Variants of a nanobody designed against a Nocardia excisionase family DNA-binding protein

The target is an excisionase family DNA-binding protein from Nocardia, or possibly one domain of it: MNDKQLYEVLLRLDAAPTISVDDFALLVGIGRSTAYAAIAAGEVPSVRVGRRVRVPSAWVQSQLHRDGRQSDSQSVDRS

The starting nanobody, numbered sequentially along its chain, is: QVKLQESGGGLVQPGESLTLSCAVSVRVSSLKASGWYRQAPGKQREMVASIFSNGITLYLDSVKGRFTVSRDNTKNTVKLQMNSLKPEDTAIYYCNAVVRSGGENYEYWGQGTQVTVSS

In silico complex, binder last:
Amino acid sequence: MNDKQLYEVLLRLDAAPTISVDDFALLVGIGRSTAYAAIAAGEVPSVRVGRRVRVPSAWVQSQLHRDGRQSDSQSVDRS
Amino acid sequence: QVKLQESGGGLVQPGESLTLSCAVSVRVSSLKASGWYRQAPGKQREMVASIFSNGITLYLDSVKGRFTVSRDNTKNTVKLQMNSLKPEDTAIYYCNAVVRSGGENYEYWGQGTQVTVSS
């Protein structure tokens, strides 16, 4: 995991109405394939923008606040 | 344009605490991100702790649980509480802030404050 990547994703999360599935996966500390599976299972909302599947930023922000990740977002193996 | 001024650095013993403060020339609530980087001699500058406009924080793995970044809207500062300091925390600590203007993000840096943890 790269702290610079997380920093940039957090800036994008605040700036745009949707983020990529890759960005979502990085934020929650799961693999890309796991993220797509969760979307396919209906556990994670998605929208289509062209050929891309995207995750609504507002939903992601609500999940991060609900999980209490105000002070530490890097505990990926146990979250 | 945006000016950042660090304070609070110094020499401490291992296990002690320090609080760094960064005075910001704009409202801290208007920053998209702010926080602290550090650079030890001969090493690259690394992100230590960041706090984003939505309140989410990000920490370097080696400081998790020991350091806390926060914004103080009353004093208009960005703070870093450093507990359980170790010799490997010795570095120059720089305040950093990101401001969004005209659809672009602009990054600003302070001049740094020295933190030395004696061995």

All structures and binding outcomes here are computed predictions, with no experimental measurement behind them.

The first variant combines S50Y, S53D and T57N in the binder's CDR2, and predicted binding is greatly reduced. Originally S50 rests against target Y7, S53 hydrogen-bonds to target D14, and T57 grazes target D72 and S73. The variant has no reliable placement on the target. Tyrosine may crowd Y7 and aspartate may repel D14, but the swaps cannot be judged separately.

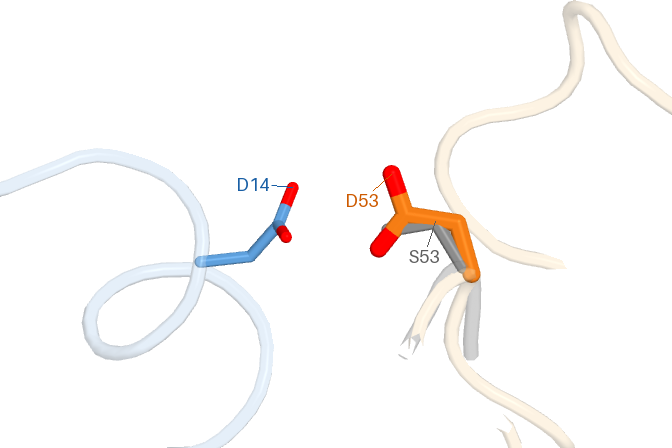
S53D near target D14, overlaid on the earlier design's pose, with the old side chain gray, the new one orange and target residues blue. Dashes in these pictures mark polar contacts in a single prediction; the text counts only contacts that most of the models share.

R100F, in CDR3, leaves predicted binding essentially unchanged. The arginine only brushes target A15, and the phenylalanine finds no lasting contact as the binder shifts. This position seems to contribute little, and the starting design remains the running best.

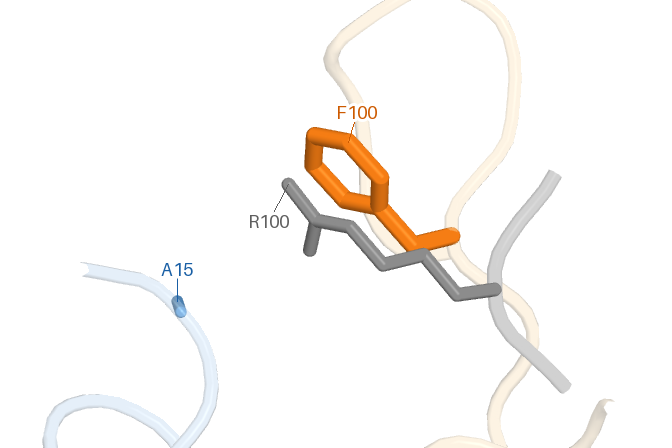
R100F beside target A15.

With K32R in CDR1 and Y106K in CDR3, computed binding goes up. K32 forms a salt bridge with target D14, whereas R32 lies against target A15 in a shifted pose. Neither residue at 106 holds a steady contact. The contacts do not explain the gain or assign it to either swap, and both are carried forward.

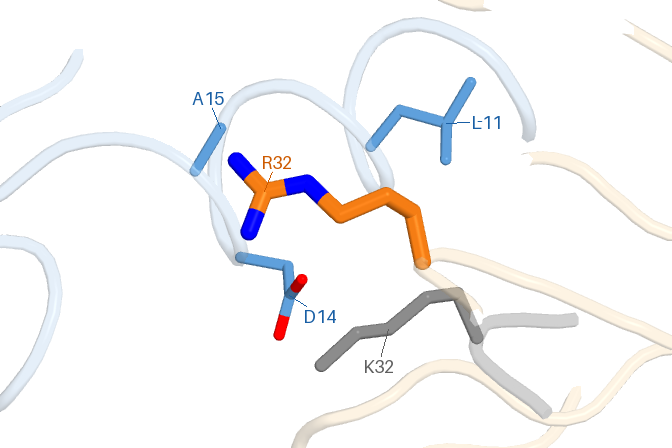
K32R with target L11, D14 and A15.

L58H, in CDR2, is expected to hurt binding severely. The leucine sits against target L6, Y7 and L10, a hydrophobic patch along one helix, and with histidine no dependable pose emerges. A polar ring is probably a poor substitute for an aliphatic side chain on this surface, so the leucine stays.

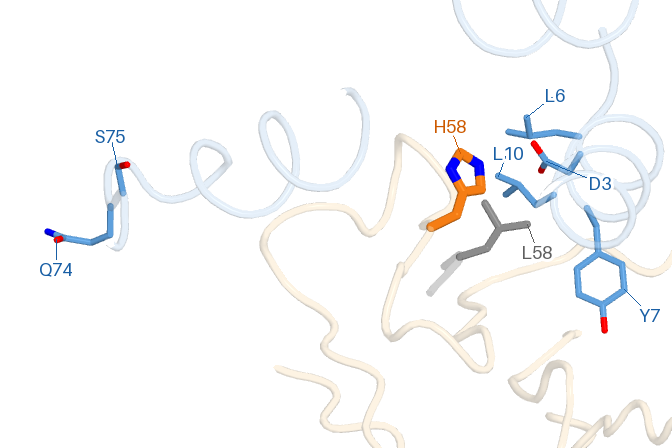
L58H with nearby target residues, including L6, Y7 and L10.

I56L, also in CDR2, comes out ahead in the prediction. The isoleucine contacts target L10, L64 and V76. As the binder shifts, the leucine keeps L64 and meets H65 and Q70 instead of the others. Both side chains are hydrophobic and equal in size, so the gain may reflect a better-fitting shape. L56 joins the running best.

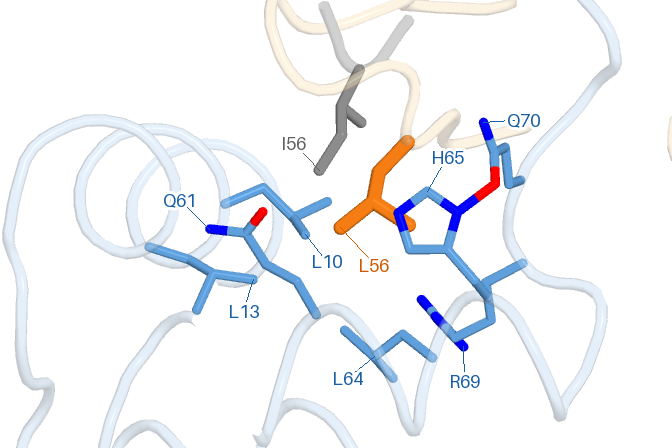
I56L among target residues including L10, L64, H65 and Q70.

S53G is expected to enhance affinity. The serine hydrogen-bonds to target D14, while the glycine makes only glancing contact with it. That bond is evidently dispensable in the model. Glycine might let the loop settle more easily, though the contacts alone do not account for the improvement. The swap is kept.

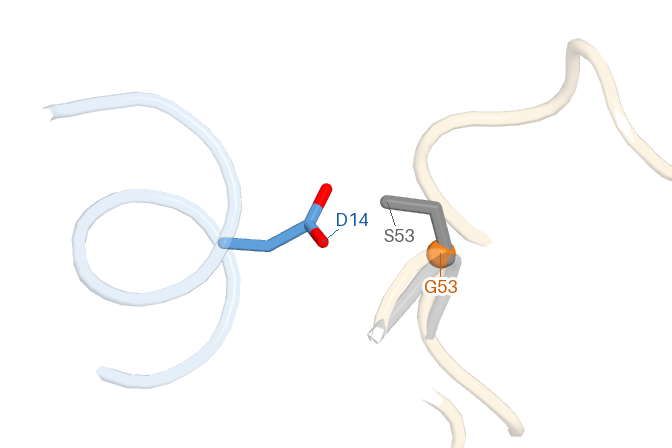
S53G near target D14, with the old binder superimposed on the new pose.

Pairing S50R with V98Y in CDR3 sends computed binding sharply down. In the running best, S50 lies against target Y7 and V98 lightly touches the same residue. The variant cannot be placed with confidence. Two much larger side chains may leave too little room for Y7, although either could be responsible. Neither is kept.

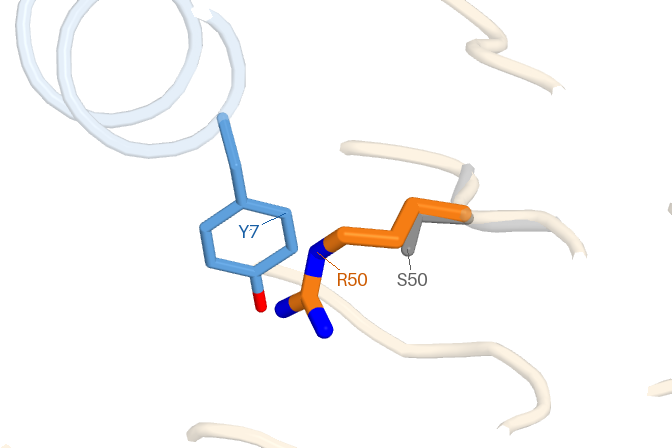
S50R near target Y7, overlaid on the earlier design's pose.

Predicted binding is improved by G53R, L56Y and E104I together. Where glycine scarcely reaches target D14, R53 forms a salt bridge with it. Y56 packs against target L10 and L64, replacing the leucine's contacts with L64 and H65. Position 104, in CDR3, has no stable contact before or after. The pose moves, and binder N54 trades its packing and backbone hydrogen bond with D14 for a hydrogen bond to target Q61. Charge pairing and an aromatic ring across two leucines are both plausible contributors, but neither is isolated. All three swaps enter the running best.

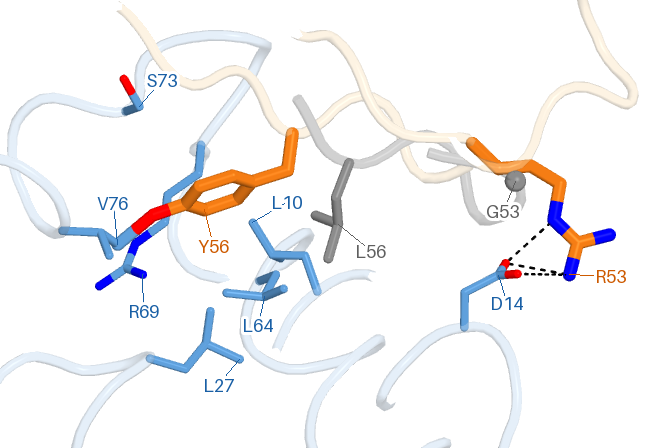
L56Y and G53R with target residues including L10, D14 and L64.

The variant carrying F52S, Y56D and T57I falls far behind in the prediction. Beforehand, F52 covers target Y7, L10 and L11, Y56 covers L10 and L64, and the backbone of T57 hydrogen-bonds to target S73. Afterwards no convincing pose is found. Replacing two aromatic rings with small polar or charged groups probably strips away much of the hydrophobic contact. The effect of T57I is unknown, and the set is discarded.

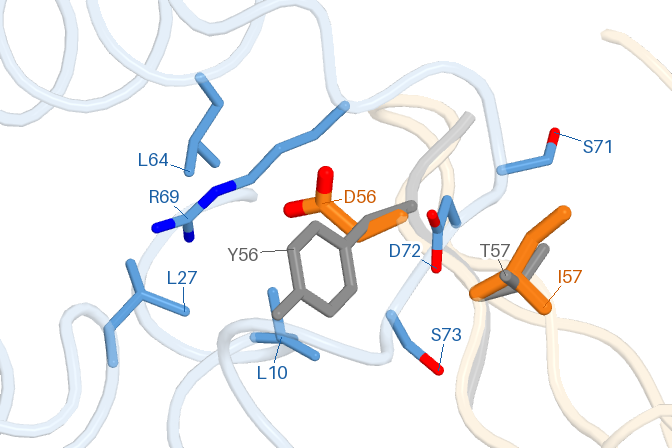
Y56D and T57I overlaid on the earlier design's pose, near target residues including L10, L64 and S73.

N105M, in CDR3, is expected to reduce affinity. The asparagine grazes target L11, and the methionine reaches L11, D14 and A15, all just as lightly. The binder shifts, and its Y56 gains a hydrogen bond to target R69. These added contacts do not explain the decline, but they show that touching more of the target need not help. N105 is retained.

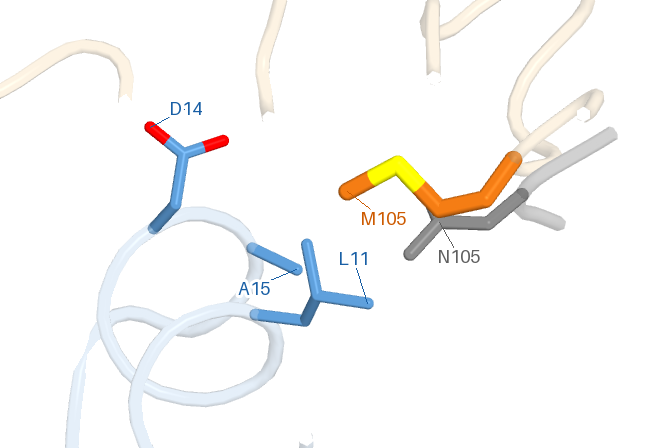
N105M beside target L11, D14 and A15.

When S50D is combined with N105V, predicted binding is strongly reduced. The serine's contact with target Y7 and the asparagine's slight contact with target L11 give way to a complex with no trustworthy pose. Burying a carboxylate against Y7 could be costly, but the valine may share the blame. The running best stands.

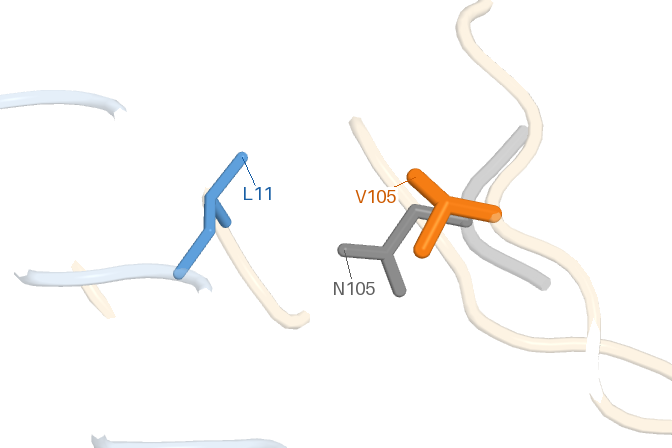
N105V near target L11, overlaid on the earlier design's pose.

With Y56E alone, computed binding goes down steeply. The tyrosine lies on target L10 and L64, while the glutamate variant has no settled position on the target. Leucines offer nothing to compensate a buried charge. A preference for a hydrophobic or aromatic residue would fit the whole series at 56, where isoleucine, leucine and tyrosine all support a pose and neither acidic variant does. Y56 stays.

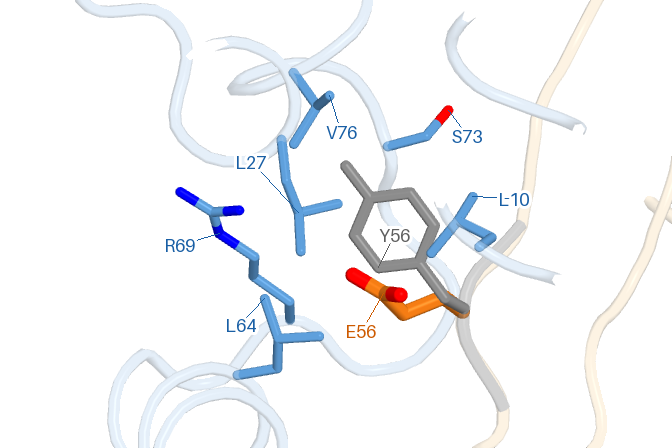
Y56E overlaid on the earlier design's pose, near target residues including L10 and L64.

A33S, in CDR1, comes out behind in the prediction. The alanine packs against target Y7, and the serine keeps that contact and adds a hydrogen bond to Y7 as the pose shifts. The new bond may not repay the cost of removing water from the hydroxyl, which would make a small nonpolar residue the better fit. The alanine is kept.

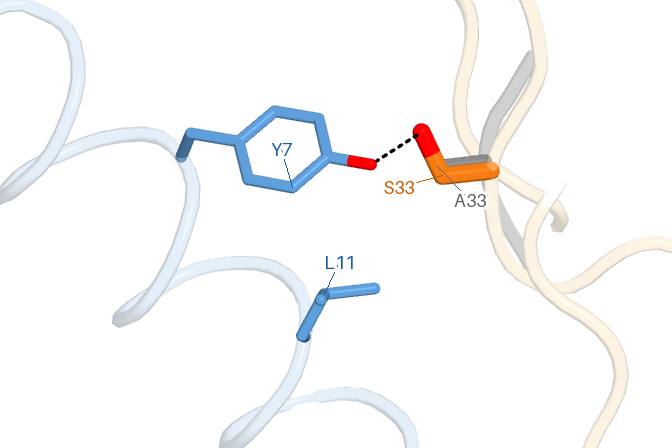
A33S with target Y7 and L11.

Together, A33M, R53H and L58T are expected to hurt binding badly. They replace the alanine against target Y7, the arginine paired with target D14, and the leucine on target L6, Y7 and L10, and no credible pose remains. Methionine may be too large, histidine is mostly uncharged, and threonine offers less hydrophobic surface. Any of these could matter, and none is carried forward.

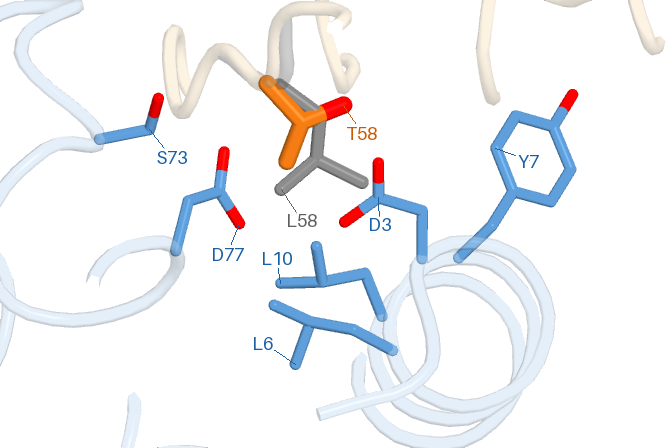
L58T overlaid on the earlier design's pose, near target residues including L6, Y7 and L10.

Predicted binding is about the same with G55R, in CDR2. The glycine skims target S71, and the arginine makes no persistent contact. The long side chain presumably stays in solvent, and the running best is unchanged.

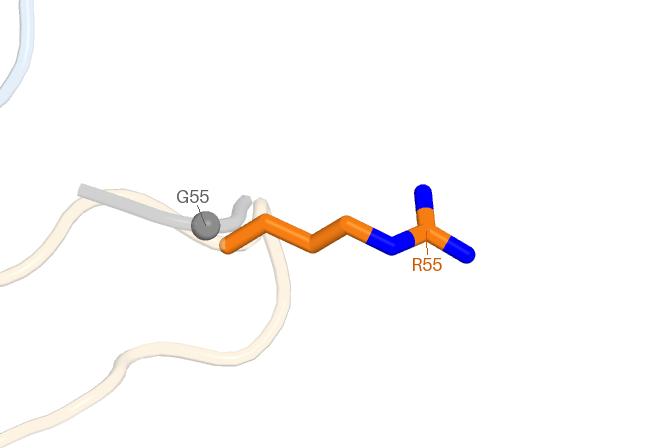
G55R, with no target residue close enough to be drawn.

V98L is expected to reduce affinity greatly. The valine lightly touches target Y7 and L11, whereas the leucine presses on L11 in a shifted pose. Binder R32 also gains packing against L11 and a hydrogen bond to its backbone. The new contacts give no obvious reason for the loss. Extra bulk may push the binder out of a better arrangement, which would also fit the earlier variant containing V98Y. The valine remains.

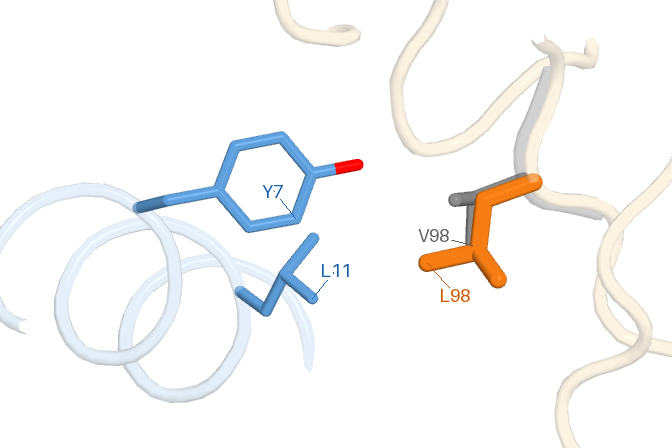
V98L with target Y7 and L11.

F52W puts the design far behind in the prediction. The phenylalanine fits against target Y7, L10 and L11, but with tryptophan the binder cannot be positioned reliably. Since the variant containing F52S also loses its pose, the site appears to need a hydrophobic ring of about phenylalanine's size. F52 is retained.

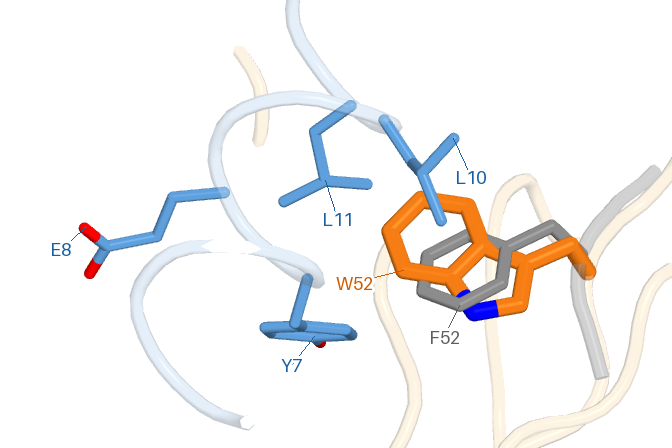
F52W with target Y7, E8, L10 and L11.

The best design overall differs from the start by K32R, S53R, I56Y, E104I and Y106K. Its predicted binding is greatly improved, although the modelled interface is only moderately certain. Its sequence is: QVKLQESGGGLVQPGESLTLSCAVSVRVSSLRASGWYRQAPGKQREMVASIFRNGYTLYLDSVKGRFTVSRDNTKNTVKLQMNSLKPEDTAIYYCNAVVRSGGINKEYWGQGTQVTVSS

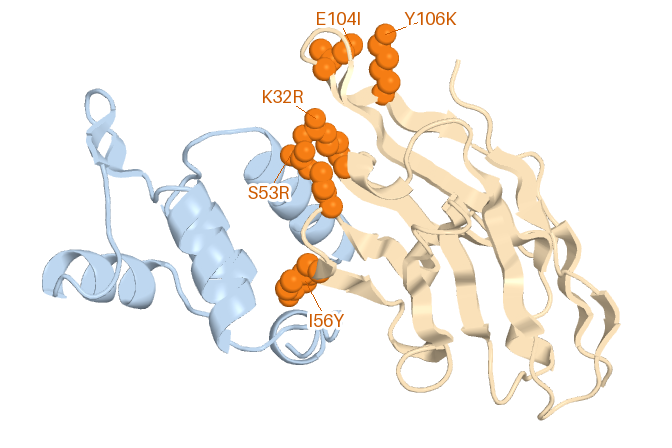
The final complex, with the target pale blue, the binder pale orange and side chains that differ from the start shown as orange spheres.

The predictions favor a binder that covers the target's hydrophobic surface at L6, Y7, L10, L11 and L64, mainly with CDR2. This calls for phenylalanine at binder position 52, leucine at 58, and a hydrophobic or aromatic residue at 56, tyrosine in the best design. Around target Y7, the predictions favor keeping the compact A33, V98 and S50, although 50 is only ever changed alongside other positions. Binder R32 and R53 both form salt bridges with target D14 in the final model, but neither arginine is tested alone. Hydrogen bonds from binder N54 to target Q61 and from the T57 backbone to target S73 complete the interface, while binder D61 lies near the like-charged target D3, a possible liability left untested.

The predictions disfavor acidic or polar replacements on the hydrophobic patch, extra bulk at 52 or 98, serine at 33 and methionine at 105. Swaps at the peripheral positions 55 and 100 make little difference, and an added hydrogen bond or contact is not by itself a sign of better predicted binding.